Student: The surface this nanobody covers on its target, a DUF722 domain-containing protein, is mostly helical, with a few loop residues.

The target is: MYELSNRDLDGIDIELGRYRTIANKIYLRRQELIHNKKHGNETYIRSQGKKVSSPTEDTIIRIEEDLTLRYLEGFKLIVDTLMENLIDTDLVIFKMRFLEAGVTWEDVAEKLSKSTRYINSRRKVIAKRFIELKGY

The starting binder is: QVQLQESGGGLVQPGGSLRLSCAASGFTIRLSMMSWVRQAPGEGREWVSSIIGISGETYYADSVKGRFTIARDNVKNTLYLLMDSLKSDDTAVYYCAKRSLDSESLGLRMYWGQGTQVTVSS

Co-folded model of the target and the binder:
């Protein structure tokens, strides 16, 4: 496995940073699909074309087929699984860096009274676990 | 539903060997941090060994290093603890444990099996 470049690590930081708001994004997307508003042409075409379906059944189908929701839920599952697989000290680092707004790697090192070299080594382990889970 | 069922315990003489099994269902052990934990009579639970999900890295308590081996069979979805050179201090109920994230609190919780008794006595 190639060693991760600084650019790779920065990209992973950005991806993992999305986790803090992911549950809210999933909730809002579900609300959009439930209350929406797009009762529109696709729903009518399917209802008129073949079989009669209830509004509740149409909503269930919309939720199950929504590609945006699939992506959001898939990402959340990957990061939840990542957290389940981090040793306790790495999990503390992960939560501090990614679940709190505006915390930098330098802030993590200061708060834990660890060298930046130590924190960077754990950053790389966390990133490696994330990549392994994404590829699985 | 996460379910864990340990087996393979028993009575063994000091220096003997046992293989514990933990049948898992409701999740895939390949993606999970799995652990063995033991509890001796009148004592708290003591961590014994863990295996990390995808990576397969293993960790052991100092008290069991060199004598115990954690292993898994991803096809059978089964976790093992191979115990050699058993001592009276190893007498305990052995539990298989799975770490899970509570989706609401984002805290970790542990799922446990019912345990299997290991008794080491002459």
């Amino acid at each position: 496995m190639y060693e991760l470049s600084n650019r790779d690590l920065d990209g992973i930081d950005i991806e993992l940073g999305r986790y803090r708001t992911i549950a809210n994004k999933i909730y809002l997307r579900r609300q959009e699909l439930i209350h929406n508003k797009k009762h529109g042409n696709e729903t009518y075409i399917r209802s008129q074309g073949k079989k009669v379906s209830s509004p509740t059944e149409d909503t269930i189908i919309r939720i199950e087929e929504d590609l945006t929701l699939r992506y959001l839920e898939g990402f959340k599952l990957i990061v939840d699984t990542l957290m389940e697989n981090l040793i306790d000290t790495d999990l503390v680092i992960f939560k501090m860096r990614f679940l709190e707004a505006g915390v930098t790697w330098e802030d993590v090192a200061e708060k834990l009274s660890k060298s930046t070299r130590y924190i960077n080594s754990r950053r790389k382990v966390i990133a490696k676990r994330f990549i392994e889970l994404k590829g699985y | 539903q996460v379910q864990l069922q340990e087996s393979g315990g028993g009575l063994v003489q000091p220096g003997g060997s046992l293989r514990l099994s933990c049948a898992a269902s409701g999740f895939t052990i390949r993606l999970s941090m799995m652990s063995w934990v033991r509890q001796a009579p009148g004592e708290g639970r003591e961590w014994v060994s863990s295996i990390i999900g995808i990576s397969g890295e293993t960790y052991y308590a100092d008290s069991v290093k060199g004598r115990f081996t954690i292993a898994r069979d991803n096809v059978k979805n089964t976790l093992y603890l191979l115990m050699d050179s058993l001592k009276s201090d190893d007498t305990a109920v052995y539990y298989c444990a799975k770490r899970s994230l509570d989706s609401e609190s984002l805290g970790l919780r542990m799922y446990w099996g019912q345990g299997t008794q290991v008794t080491v006595s002459s």

How are the swaps judged?

Tutor: Every structure and every effect on binding is computed rather than measured. Numbering runs sequentially along each chain, not by an antibody scheme.

Student: Is the binder's L101→K mutant worse at binding than the starting design?

Tutor: No, it is predicted to be about equivalent, so leucine stays. Either side chain at this CDR3 position lies against target D80, M83 and E84. Lysine adds a salt bridge to D80 and a hydrogen bond to target Y19, but approaches the target's positive K76, while binder L106 loses its backbone bond to target K95. Gains and costs may cancel.

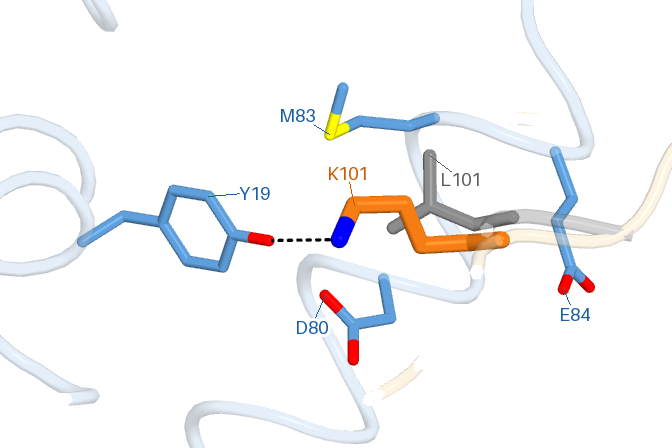
L101→K beside target Y19, D80, M83 and E84, with the old side chain gray, the new one orange and target residues blue. Only one of the repeated predictions is pictured each time, with dashes for its possible hydrogen bonds; some don't hold up in repeat predictions, and the text doesn't count them.

Student: Does S103→W help, hurt or make no difference?

Tutor: It hurts predicted binding badly. This CDR3 serine only grazes target K76, and with tryptophan no reliable bound arrangement emerges. Perhaps the large ring lacks room.

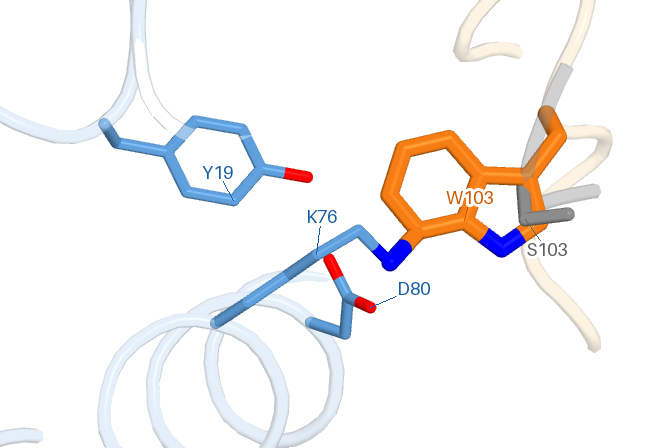
S103→W with target Y19, K76 and D80.

Student: Compared with the running best, does M33→N improve binding?

Tutor: No, modelled binding declines sharply. The CDR1 methionine rests on target N85 and shares a backbone hydrogen bond with it. The mutant cannot be placed confidently, possibly because asparagine is too short to replace that packing.

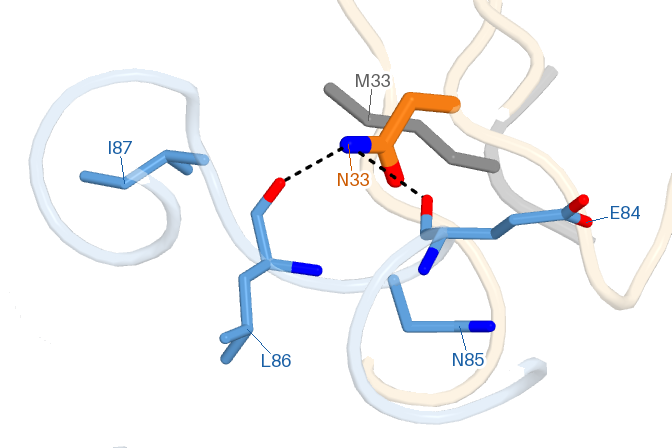
M33→N with target E84, N85, L86 and I87.

Student: Is S32→N worse than the running best?

Tutor: Yes, it is predicted to be worse. This CDR1 serine brushes target N85, and asparagine brushes E84 as well. Such faint contacts don't explain the decline.

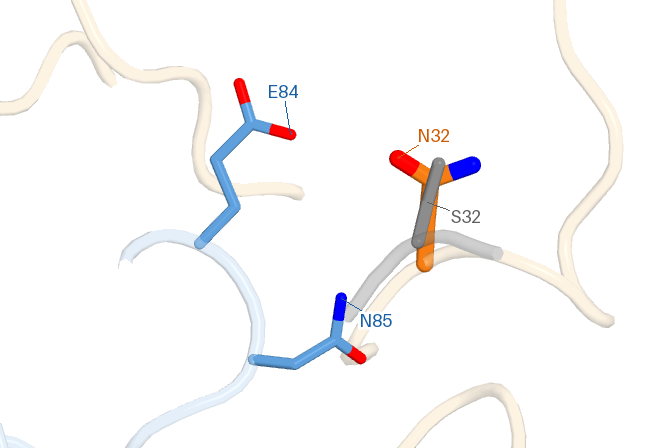
S32→N with target E84 and N85.

Student: How would you rate S55→A: helpful, harmful or neutral?

Tutor: Helpful, by prediction, so it joins the running best. The CDR2 serine skims target R129 and E132, and alanine skims only E132. Elsewhere, binder M33 gains packing against target L86, and binder E57 a salt bridge to target K128, so the benefit may be indirect.

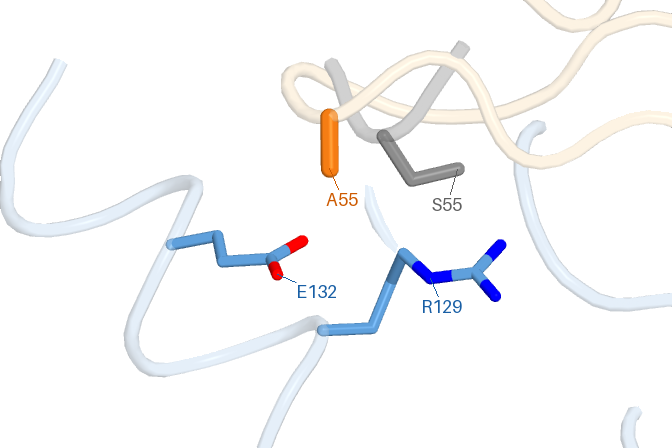
S55→A with target R129 and E132.

Student: Does adding M33→Q improve binding?

Tutor: Yes, computed binding improves, and the swap is kept. Methionine lies against target N85, L86 and I87. Glutamine retains the backbone bond to N85 and trades the packing for hydrogen bonds to the target backbone at E84 and L86. A long side chain with an amide tip seems to suit these polar backbone groups, even though the bridge to target K128 disappears.

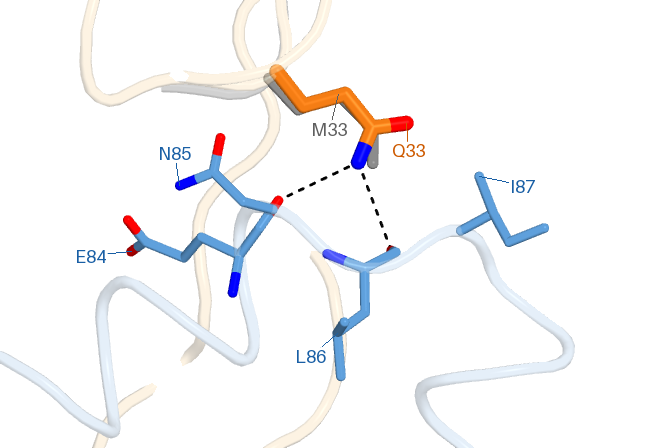
M33→Q with target E84, N85, L86 and I87.

Student: Does I52→N bind worse than this running best?

Tutor: Yes, far worse in the prediction. The CDR2 isoleucine sits against target N85, whereas the mutant has no dependable pose. Its branched, nonpolar bulk may provide a fit that asparagine cannot.

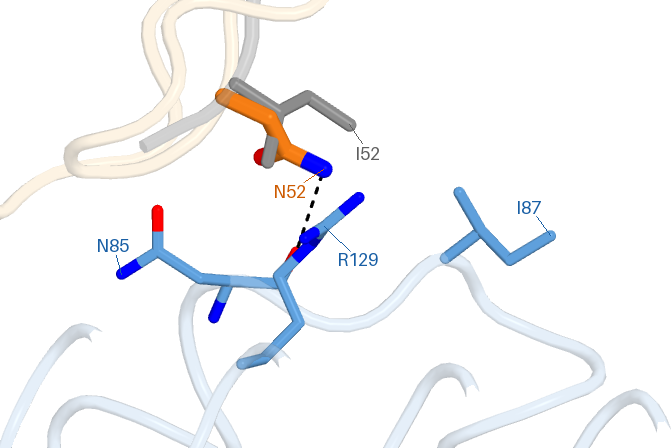
I52→N with target N85, I87 and R129.

Student: Does Q33→A help, hurt or change nothing?

Tutor: It is predicted to hurt greatly. Alanine loses glutamine's hydrogen bonds and hardly reaches target E84 and N85. Binder Y59 gains packing on target I87, and binder R99 bonds to the target backbone at E84, without making up the loss. That supports the idea that position 33 needs reach.

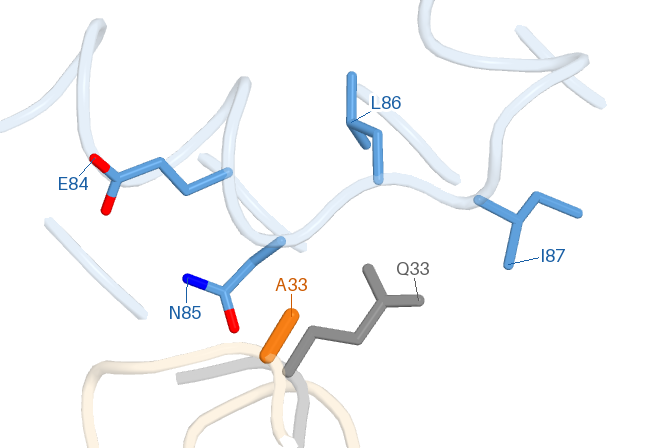
Q33→A with target E84, N85, L86 and I87.

Student: With binder A55 and Q33 now in place, does S32→N improve binding?

Tutor: No, predicted binding falls steeply. Serine still has just a glancing contact with target N85, but this time the mutant finds no convincing placement. A lightly contacting position is not necessarily free to change.

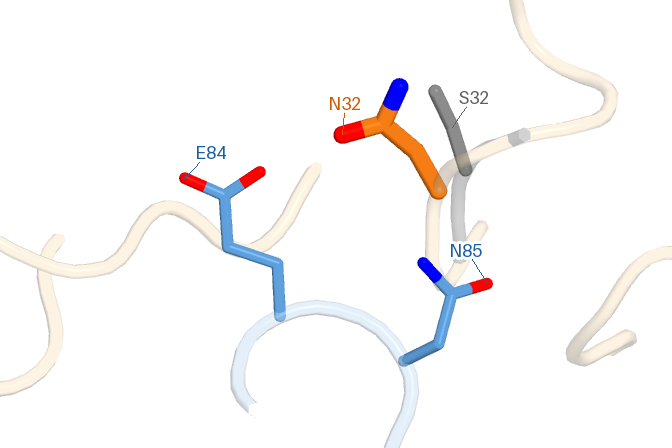
S32→N in the updated binder, with target E84 and N85.

Student: Is G53→Q worse than the running best?

Tutor: Yes, it is expected to bind much worse. This CDR2 glycine has a backbone hydrogen bond to target N85, and glutamine leaves the pose uncertain. The loop may need glycine's small size or its unusual backbone freedom.

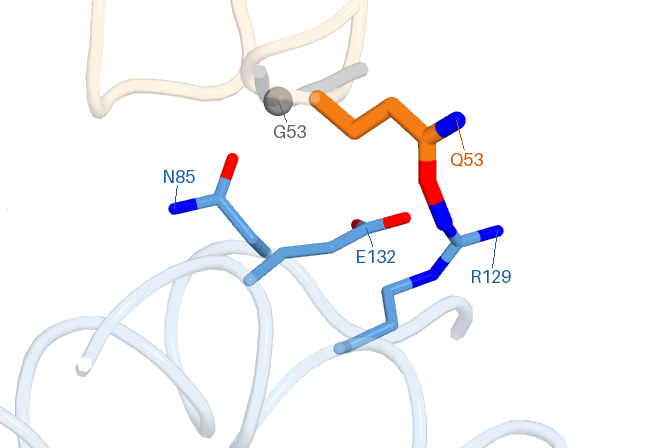
G53→Q with target N85, R129 and E132.

Student: Is L101→F helpful, harmful or neutral?

Tutor: Very harmful, as modelled. Phenylalanine keeps leucine's contacts with target D80, M83 and E84. Binder S103 gains a hydrogen bond to target K76, while binder Q33 loses its backbone bond to target N85. These changes don't readily explain so large a drop. Since lysine is tolerated, a rigid ring may fit less well than a flexible chain.

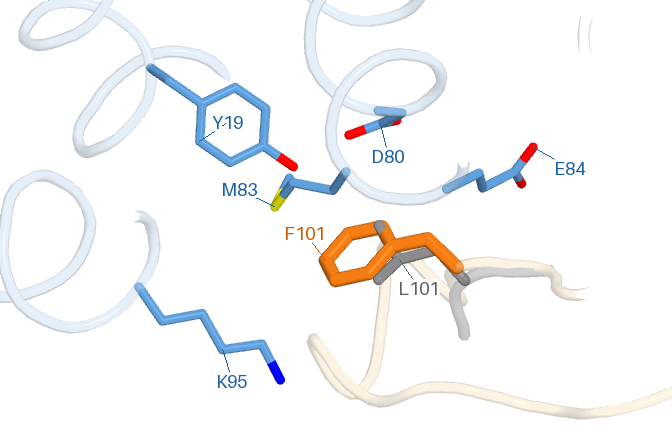
L101→F with target Y19, D80, M83, E84 and K95.

Student: Does M110→D improve on the running best?

Tutor: Yes, predicted binding improves, and the swap is carried forward. Neither residue at this CDR3 position makes lasting contact with the target, and binder Q33 loses its backbone bond to target N85. The contacts leave the gain unexplained.

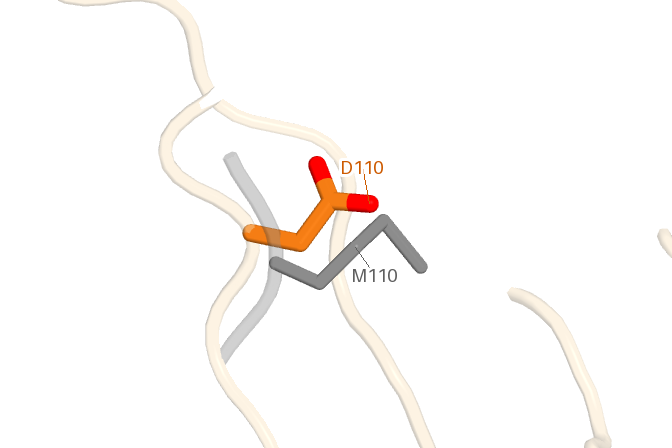
M110→D, with no target residue near enough to be drawn.

Student: Is R99→H worse than that design?

Tutor: Yes, it is computed to be far worse. The CDR3 arginine lies along target E84 and forms a salt bridge with target D88. Histidine yields no trustworthy pose. Shorter and mostly uncharged, it probably cannot maintain that bridge.

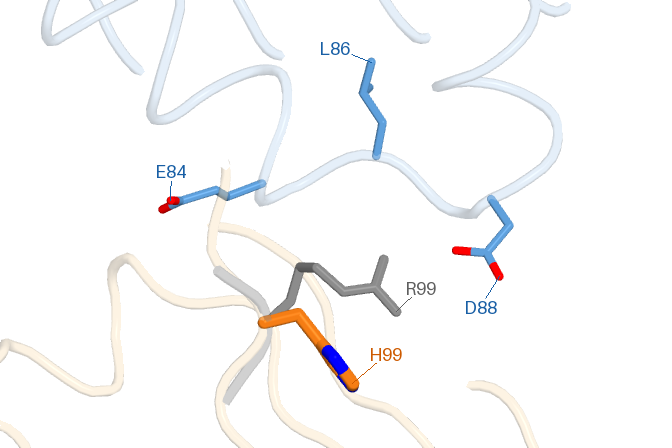
R99→H laid onto the earlier design's pose, with target E84, L86 and D88.

Student: How does S32→R rate: does it help, hurt or neither?

Tutor: It hurts modelled binding severely. Where serine merely grazes target N85, arginine forms a salt bridge with target E84. However, binder K98 loses its own bridge to E84, and binder I52 loses its packing against target R129. The new charge may simply displace an existing partner.

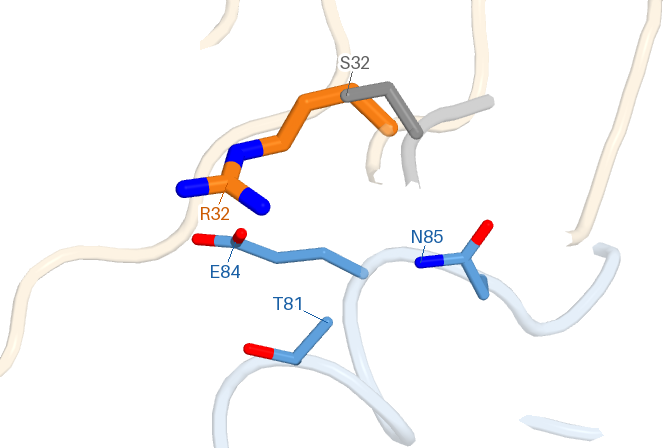
S32→R with target T81, E84 and N85.

Student: Against the running best, does L31→H improve binding?

Tutor: No, predicted binding declines greatly. Histidine keeps this CDR1 position's backbone bond to target N85 but loses leucine's packing against target Y136. Binder I52 also loses its packing on target R129, though binder L106 gains some on target L99. The tyrosine ring seems to prefer a nonpolar neighbour.

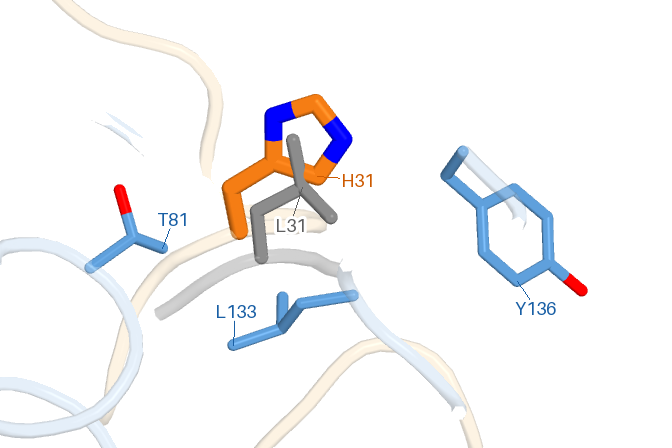
L31→H with target T81, L133 and Y136.

Student: Which design is best overall?

Tutor: The one carrying S55→A, M33→Q and M110→D. It is predicted to bind far better than the start, with a confidently modelled interface.

Its sequence is: QVQLQESGGGLVQPGGSLRLSCAASGFTIRLSQMSWVRQAPGEGREWVSSIIGIAGETYYADSVKGRFTIARDNVKNTLYLLMDSLKSDDTAVYYCAKRSLDSESLGLRDYWGQGTQVTVSS

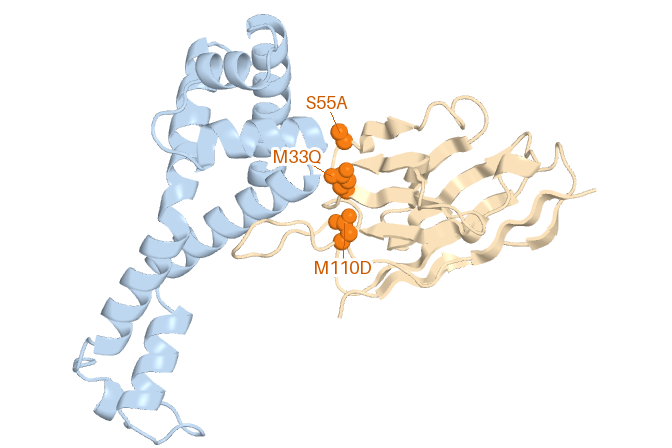
The whole final complex, with the target pale blue, the binder pale orange and side chains differing from the start as orange spheres.

Student: What does this target want from a binder?

Tutor: The predictions favor a polar grip on the target stretch from E84 to D88. Binder Q33 reaches the target backbone with its amide, binder L31 and G53 make backbone bonds to target N85, and the binder's long, positive K98 and R99 pair with target E84 and D88 respectively.

Around that core, they favor nonpolar packing: binder L31 and I54 on target Y136, binder I52 on target N85 and R129, binder Y59 on target I87, and binder L101 on target M83 and E84. Lysine also serves at 101, and binder E57 supplies a negative partner for target R129. Where the binder makes little contact, they prefer serine at 32 and 103, alanine at 55 and aspartate at 110.

They argue against shortening binder positions 33 or 99, enlarging 32 or 53, placing large rings at 101 or 103, and making 31 or 52 polar. They also caution against adding a salt bridge that costs an existing one.